The target is the UPF0346 protein AMD00_10415 from Bacillales.

Target sequence: MNQSFYSYVQTFRGGGKNDEKSMFAEAAFHDHSFPKQSTDFHILSRYIEEKVDEEMSARVFDELWYLYELKYN

Starting nanobody, numbered sequentially along its chain: QVQLQESGGGLEQPGGSLRLSCATSGVNIKVHLMGWYRQAPGKQRELVATFFKVGYTRYADFVEGRFTISRDNAKNTVYLQMNGLRPEDTAVYYCHAFVQDLVTGEHSSYWGQGTQVTVSS

This is the structural model for those sequences.
């Protein structure tokens, strides 16, 4: 509830290259423009769609957002 | 074993409508979010819509209010009502589900085989 989406996503770092959520987390970590303090789905969703990064796909974002909501809401 | 089966594709004229359906089957599973994606020849698969829960959906910008995603939770079936069809909507439409195995607790993504939507020019 005090944890941003970015902070939650970073807990997935360190997985294998076949782990889509780990790869998303690594891409987000190296993306200096990522909205790191946001907890707003619409801000984050728009960022992902405008970024157009194959390692930060809309599908993996939606799955991570679902898990984030489940954990903190 | 989890299976997704799409239906409802076909040939339409511009401005026409189609309704896609996708049913998820399996034992000892919980089906979480479901969604629709599309892929035109030579293009990457792209999001069309995601159904998170009642009152919580999202659409790609190109949808522009023309499509509506809905879900019958009792049947684990997701629908895509497509109105105002355009030639650029021509693609194979794929159903997606994020599914939890209730025996192992593991989450996985599953895809259907796709249903063709063709809008004449």
């Amino acid at each position: 509830m005090n944890q941003s989406f970015y902070s939650y996503v970073q807990t997935f770092r360190g997985g294998g290259k076949n782990d889509e959520k780990s790869m998303f987390a690594e891409a987000a970590f190296h993306d200096h423009s990522f909205p790191k303090q946001s907890t707003d789905f619409h801000i984050l969703s728009r960022y992902i769609e405008e970024k157009v990064d194959e390692e930060m796909s809309a599908r993996v974002f939606d799955e991570l957002w679902y898990l984030y909501e489940l954990k903190y809401n | 074993q989890v299976q997704l089966q799409e239906s409802g594709g076909g040939l339409e004229q511009p401005g026409g409508s189609l309704r896609l359906s996708c049913a998820t089957s399996g034992v000892n599973i919980k089906v979480h979010l479901m969604g629709w994606y599309r892929q035109a020849p030579g293009k990457q698969r792209e999001l069309v819509a995601t159904f998170f829960k009642v009152g919580y959906t999202r659409y790609a910008d190109f949808v522009e209010g023309r499509f509506t995603i809905s879900r019958d939770n009792a049947k684990n079936t997701v629908y895509l009502q497509m109105n105002g069809l355009r030639p650029e909507d021509t693609a194979v439409y794929y159903c997606h589900a994020f599914v939890q195995d209730l025996v192992t607790g593991e989450h996985s993504s599953y895809w259907g085989q796709g249903t063709q939507v063709t809008v004449s020019s």

Every structure and every shift in binding described here is a prediction, not a measurement.

Problem. In the binder, Leu33 rests against target Asp62 and Tyr66, and Phe52 against target Phe41, Asp62 and Trp65. Binder Tyr56 touches target Phe41 and hydrogen-bonds to Trp65, while binder Ser109 hydrogen-bonds to target Arg59 and Glu63. True or false: combining p.Leu33Tyr, p.Phe52Tyr, p.Tyr56Phe and p.Ser109Thr strengthens binding.

Solution. False; predicted binding gets far weaker, and the starting design stays. The variant has no reliable placement on the target. Crowding by the new tyrosines is plausible, but no single change can be blamed.

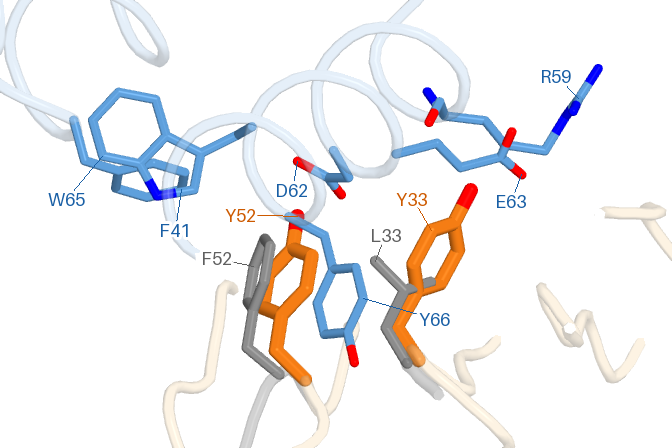
Changes p.Phe52Tyr and p.Leu33Tyr on the earlier pose, with old side chains gray, new ones orange, and target Phe41, Arg59, Asp62, Glu63, Trp65 and Tyr66 blue. Throughout, dashed lines are the polar contacts of just the one model drawn; the text counts only contacts that most of the models share.

Problem. Binder Lys30 has no lasting contact with the target, whereas binder His32 lies against target Tyr66 and hydrogen-bonds to it. How should a variant with p.Lys30Arg and p.His32Ser rank against the starting design?

Solution. Far below it in predicted binding, so both changes are dropped. No dependable complex emerges. Position 32 is the likelier culprit, since only it was engaging the target.

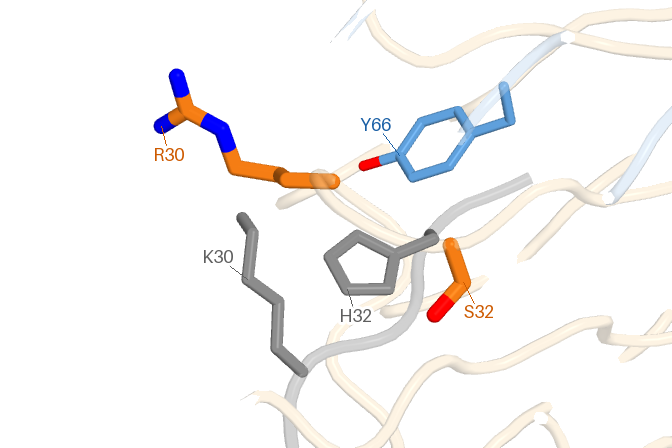
Changes p.His32Ser and p.Lys30Arg on the earlier pose, with target Tyr66.

Problem. Binder Phe98 nestles among target Lys21, Glu63, Tyr66 and Leu67, sharing Tyr66 with binder His32. With p.His32Val and p.Phe98Lys, is binding tightened or loosened?

Solution. Greatly loosened, by the look of the prediction, and the starting design stands. How this variant would sit is uncertain. Valine cannot make a side-chain hydrogen bond, and a charged, flexible lysine probably fills the phenyl ring's place poorly.

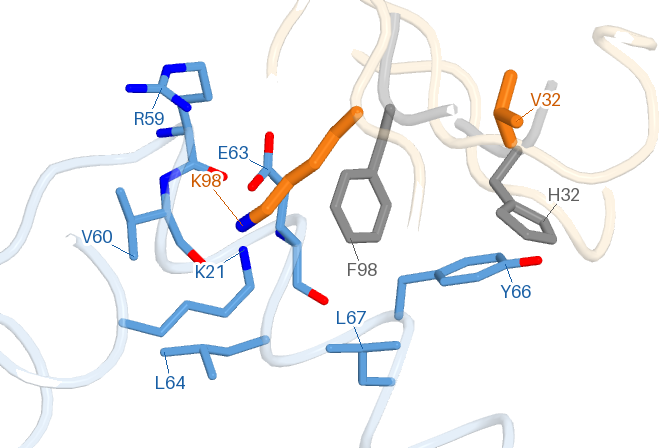
Changes p.Phe98Lys and p.His32Val on the earlier pose, with target Lys21, Glu63, Tyr66 and Leu67.

Problem. Binder Asn28 makes no regular target contact, and binder His107, in CDR3, leans on target Leu67. Classify binding after p.Asn28Ile and p.His107Leu as increased, decreased or unchanged.

Solution. Increased, as computed, and this variant becomes the best design so far. Ile28 stays out of steady contact, and Leu107 only grazes target Leu67. Elsewhere, binder Leu33 now reaches target Glu63 and binder Phe52 reaches target Tyr66, while binder Arg58 loses its hydrogen bond to target Ser45. The interface may settle differently, but the new residues' own contacts do not explain the gain.

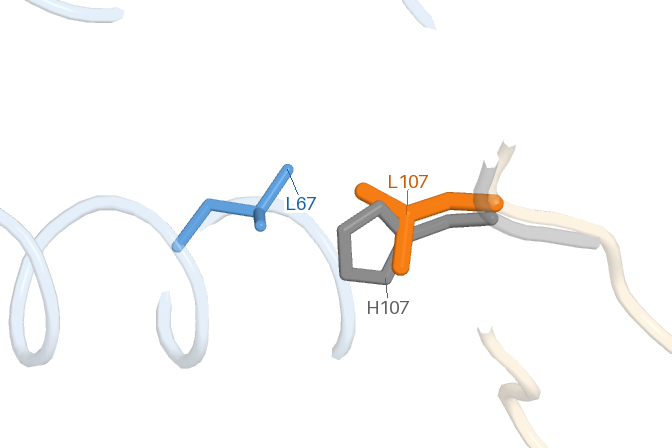
Change p.His107Leu beside target Leu67.

Problem. Binder Lys30 and Glu106 lack steady partners, His32 bonds to target Tyr66, and binder Leu107 brushes target Leu67. Could you tell me whether p.Lys30Ser, p.His32Ser, p.Glu106Arg and p.Leu107His together improve affinity?

Solution. No, predicted affinity drops steeply, and none is kept. The variant shortens residue 32 and undoes part of the previous improvement, but without a trustworthy structure the causes cannot be separated.

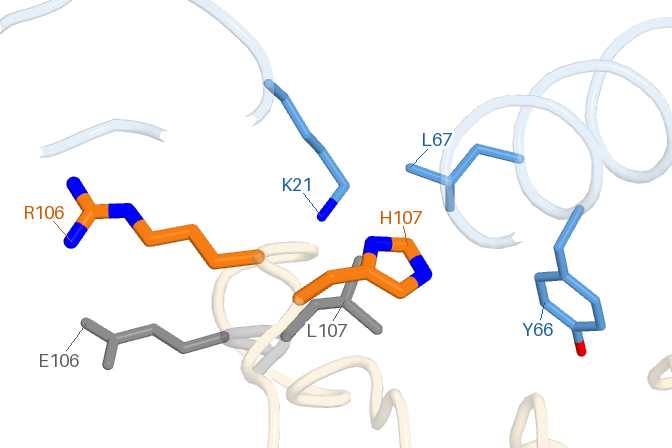
Changes p.Leu107His and p.Glu106Arg on the earlier pose, with target Lys21, Tyr66 and Leu67.

Problem. Binder His32 holds target Tyr66, and binder Leu33 touches target Asp62, Glu63 and Tyr66. In CDR2, Thr50 hydrogen-bonds to target Asp62, while Arg58 lies on target Phe41 and forms salt bridges with Glu49 and Asp62. Does combining p.His32Asn, p.Leu33Arg, p.Thr50Ala and p.Arg58Gln help or hurt?

Solution. It hurts predicted binding badly, leaves no credible docking, and is set aside. Alanine lacks a hydroxyl and glutamine lacks a charge, so target Asp62 probably loses its established polar pairings. An arginine at binder position 33 apparently does not compensate.

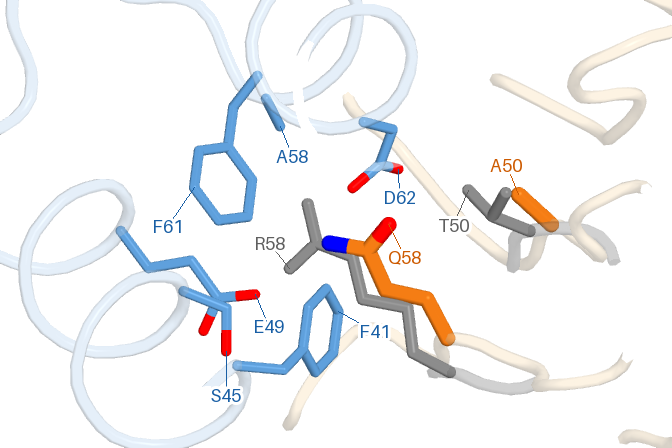
Changes p.Arg58Gln and p.Thr50Ala on the earlier pose, with target Phe41, Ser45, Glu49 and Asp62.

Problem. Binder His96 touches target Arg59 and hydrogen-bonds to Glu63, and binder Phe98 covers target Lys21, Glu63, Tyr66 and Leu67. True or false: p.His96Gln with p.Phe98His strengthens binding.

Solution. False; modelled binding gets much weaker, and the best design so far is retained. The bound arrangement is unresolved. Both replacements of Phe98 so far are more polar, suggesting that its site prefers a hydrophobic ring, although neither comes alone.

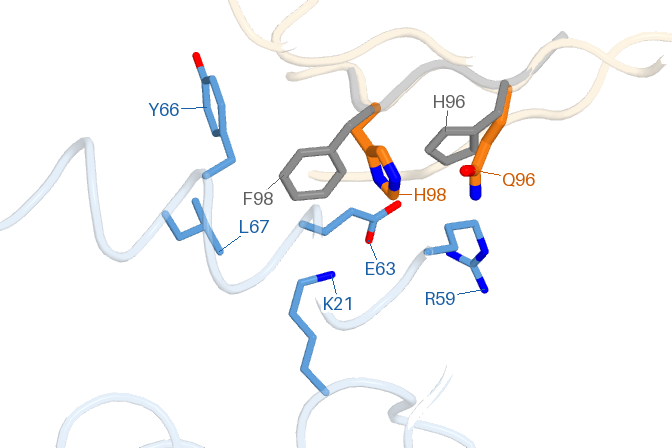
Changes p.Phe98His and p.His96Gln on the earlier pose, with target Lys21, Arg59, Glu63, Tyr66 and Leu67.

Problem. Binder Tyr56 hydrogen-bonds to target Trp65, and binder His96 meets target Arg59 and bonds to Glu63. How should a variant with p.Tyr56Ile and p.His96Trp rank against the best design so far?

Solution. About level in predicted binding, so it is not adopted. Ile56 finds no steady partner, and Trp96 lies against target Arg59 and Glu63 without the hydrogen bond. Binder Tyr37 gains a bond to the backbone of target Arg59, and binder Arg58 touches target Ser45, while binder Leu33, Phe52 and Phe98 lose some packing. Neither of the lost hydrogen bonds seems indispensable.

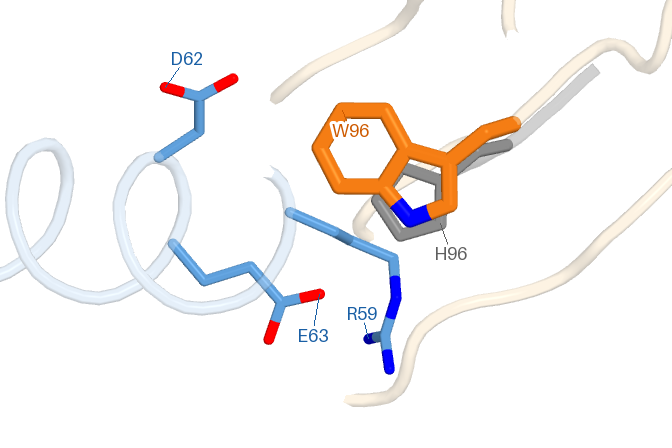
Change p.His96Trp with target Arg59, Asp62 and Glu63.

Problem. Binder His32 both touches and hydrogen-bonds to target Tyr66, while binder Glu106 has no consistent contact. With p.His32Ser and p.Glu106Arg, is binding tightened or loosened?

Solution. Much loosened, to judge by the model, and neither change is kept. Ser32 preserves both interactions with target Tyr66, and binder Arg106 remains unengaged. Farther off, binder Arg58 loses its salt bridge to target Glu49, and binder Leu33 and Phe52 lose their added packing. Hydrogen bonds do form from binder Arg58 to target Ser45 and from the backbone of binder Asp61 to target Glu49. The distant losses may matter, but the local contacts leave so large a drop unexplained.

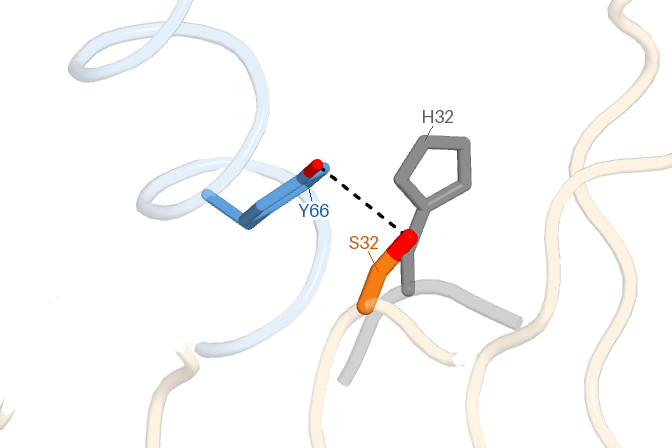
Change p.His32Ser beside target Tyr66.

Problem. Binder His32 bonds to target Tyr66 and binder Tyr56 to target Trp65, while Lys53 and Val54 in CDR2 have no stable contacts. Classify binding after p.His32Ala, p.Lys53Val, p.Val54Asn and p.Tyr56Leu as increased, decreased or unchanged.

Solution. Increased, in the prediction, and all four changes enter the best design so far. Ala32 hardly reaches target Tyr66, but binder Val53 now presses against that ring, and the backbone of binder Val31 hydrogen-bonds to it. Binder Asn54 bonds to target Glu69, and binder Leu56 rests on target Phe41. Binder Arg58 regains its bond to target Ser45 and packs against Asp62, although binder Phe52 and His96 lose contacts. Broader engagement by CDR2 probably outweighs the loss of His32, but the credit belongs to the set.

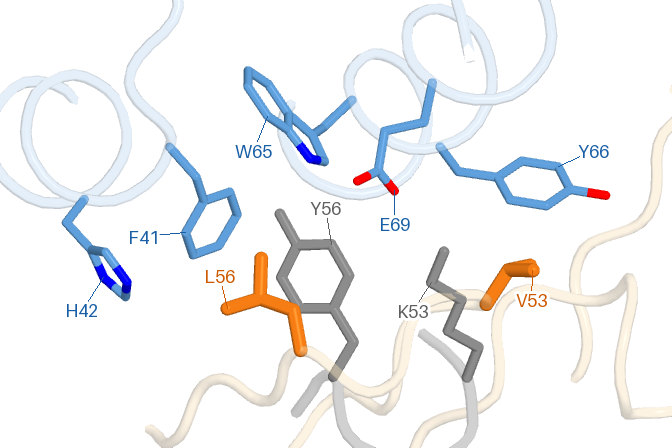
Changes p.Tyr56Leu and p.Lys53Val with target Phe41, His42, Trp65, Tyr66 and Glu69.

Problem. Binder Val31 bonds to target Tyr66 through its backbone, and binder Leu33 spans target Asp62, Glu63 and Tyr66. Would you say that p.Val31Ile with p.Leu33Val improves affinity?

Solution. No, computed affinity drops sharply, with no convincing bound structure, and the pair is discarded. Both changes look conservative, yet valine may be too short to span the target helix, or isoleucine may displace the CDR1 backbone.

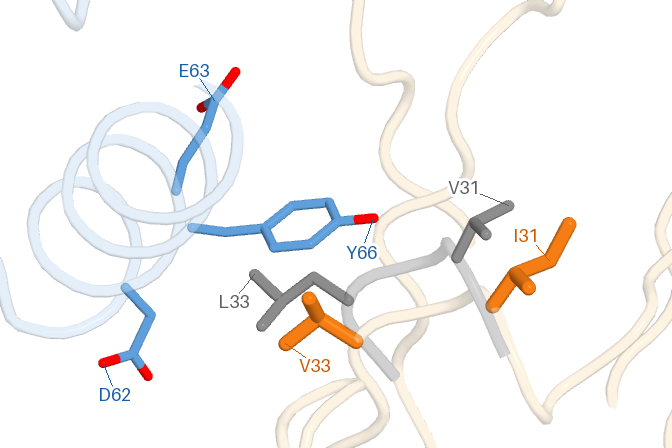
Changes p.Leu33Val and p.Val31Ile with target Asp62, Glu63 and Tyr66.

Problem. Binder Phe52 sits against target Phe41, Asp62 and Trp65, and binder Val31 offers its backbone to target Tyr66. Does p.Val31Tyr with p.Phe52Arg help or hurt?

Solution. It hurts predicted binding severely and is not carried forward. The model cannot place this variant with confidence. Arginine might seem a match for target Asp62, but it probably suits the neighbouring aromatic rings poorly. The bulk of binder Tyr31 could also contribute.

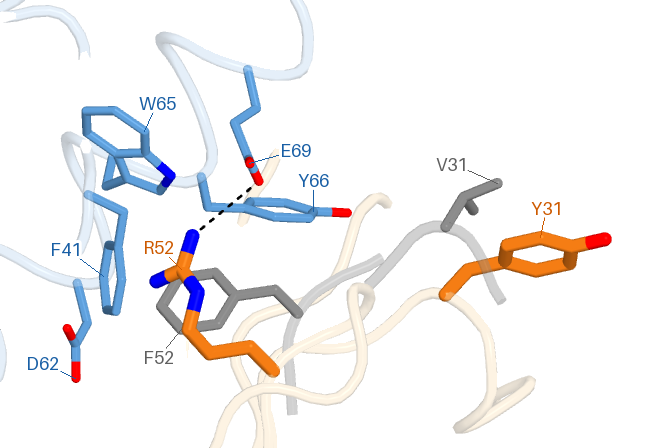
Changes p.Phe52Arg and p.Val31Tyr with target Phe41, Asp62, Trp65, Tyr66 and Glu69.

Problem. Binder Asn54 hydrogen-bonds to target Glu69, and binder Leu107 by now lies against target Leu67. True or false: p.Asn54Asp with p.Leu107Trp strengthens binding.

Solution. False; binding is expected to get far weaker, and both changes are rejected. There is no firm structure to inspect, but aspartate replaces a hydrogen-bond donor with a charge likely to repel target Glu69. Tryptophan may also be too large for position 107.

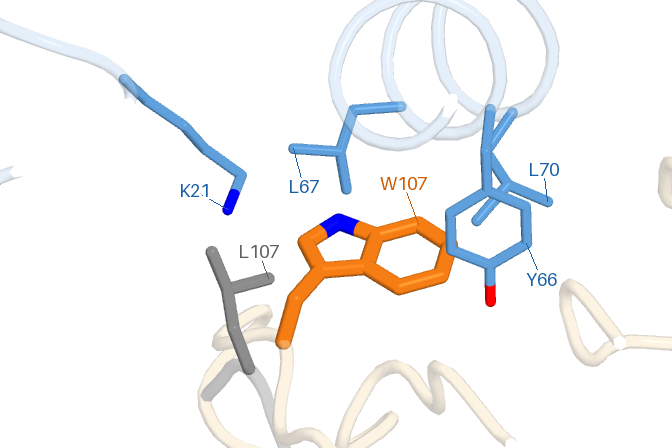
Change p.Leu107Trp on the earlier pose, with target Lys21, Tyr66, Leu67 and Leu70.

Problem. Binder Ala32 just skims target Tyr66, and binder Leu107 contacts target Leu67. Where should a variant with p.Ala32Gly and p.Leu107Gln rank against the best design so far?

Solution. Roughly level in computed binding, so Ala32 and Leu107 stay. Gly32 still skims target Tyr66, and binder Gln107 still lies on target Leu67. In this setting, position 32 seems to need no side chain, and position 107 tolerates a polar one of moderate size.

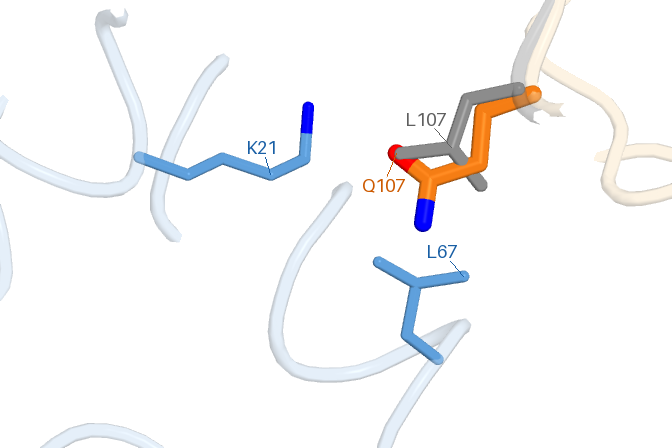
Change p.Leu107Gln with target Lys21 and Leu67.

Problem. Binder Ile29 has no persistent target contact, and binder Val99 makes only glancing contact with target Tyr66. Classify binding after p.Ile29Val and p.Val99Ala as increased, decreased or unchanged.

Solution. Essentially unchanged, as modelled, and the best design so far holds. Neither new residue steadily meets the target. Binder His96 recovers target Arg59 and Glu63, and binder Leu107 reaches target Tyr66, while binder Arg58 loses some contacts and Gln100 loses its backbone bond to target Tyr66. These shifts may simply cancel.

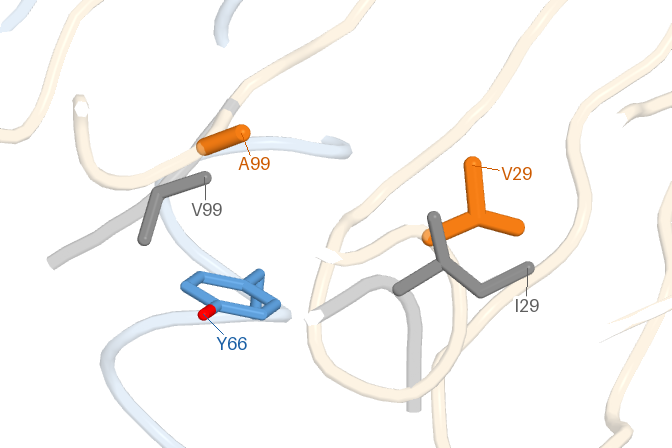
Changes p.Val99Ala and p.Ile29Val with target Tyr66.

Problem. Binder Leu33 touches target Asp62, Glu63 and Tyr66, and binder Asn54 bonds to target Glu69. Binder Phe98 meets target Lys21, Glu63, Tyr66 and Leu67, sharing Leu67 with binder Leu107. Can you tell me whether p.Leu33Tyr, p.Asn54Gly, p.Phe98Leu and p.Leu107Trp together improve affinity?

Solution. No, predicted affinity falls a long way, and the variant, which has no well-defined pose, is dropped. It removes a hydrogen-bonding side chain and reshapes three packing residues, so the loss may have several causes.

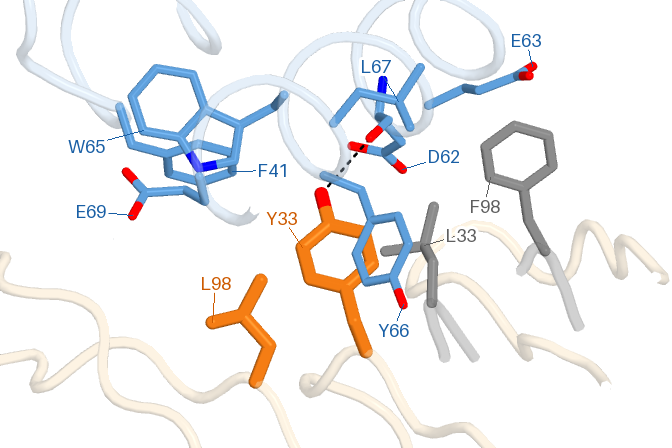
Changes p.Leu33Tyr and p.Phe98Leu with target Asp62, Glu63, Trp65, Tyr66 and Leu67.

The best design overall carries p.Asn28Ile, p.His32Ala, p.Lys53Val, p.Val54Asn, p.Tyr56Leu and p.His107Leu. It is predicted to bind far better than the starting design, with a confidently modelled interface.

Final sequence: QVQLQESGGGLEQPGGSLRLSCATSGVIIKVALMGWYRQAPGKQRELVATFFVNGLTRYADFVEGRFTISRDNAKNTVYLQMNGLRPEDTAVYYCHAFVQDLVTGELSSYWGQGTQVTVSS

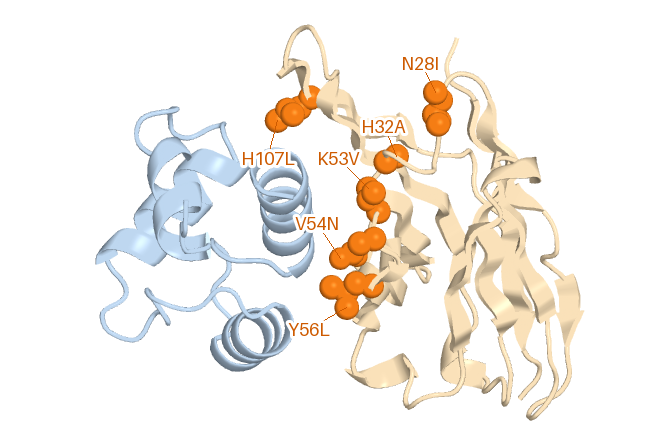
The final complex, with the target pale blue, the binder pale orange, and side chains that differ from the start as orange spheres.

The predictions favor a binder that covers the target helix from Asp62 to Glu69 with well-fitted hydrophobic side chains: Leu33 and Val53 against target Tyr66, Phe52 against target Phe41 and Trp65, Leu56 on target Phe41, and Phe98 across target Tyr66 and Leu67. They also favor partners for the target's acids, with binder Thr50 bonding to Asp62, binder Arg58 bridging Glu49 and Asp62, and binder Asn54 donating to Glu69.

Binder position 107 accepts leucine or glutamine, and position 32 can be alanine or glycine alongside the remodelled CDR2, although every earlier variant with serine there fares poorly. The predictions argue against resizing binder Leu33, putting polar or charged residues at 52 or 98, stripping target Asp62 of its partners, placing an acid opposite target Glu69, or using tryptophan at 107. Each of these cautions is inferred from changes made in combination.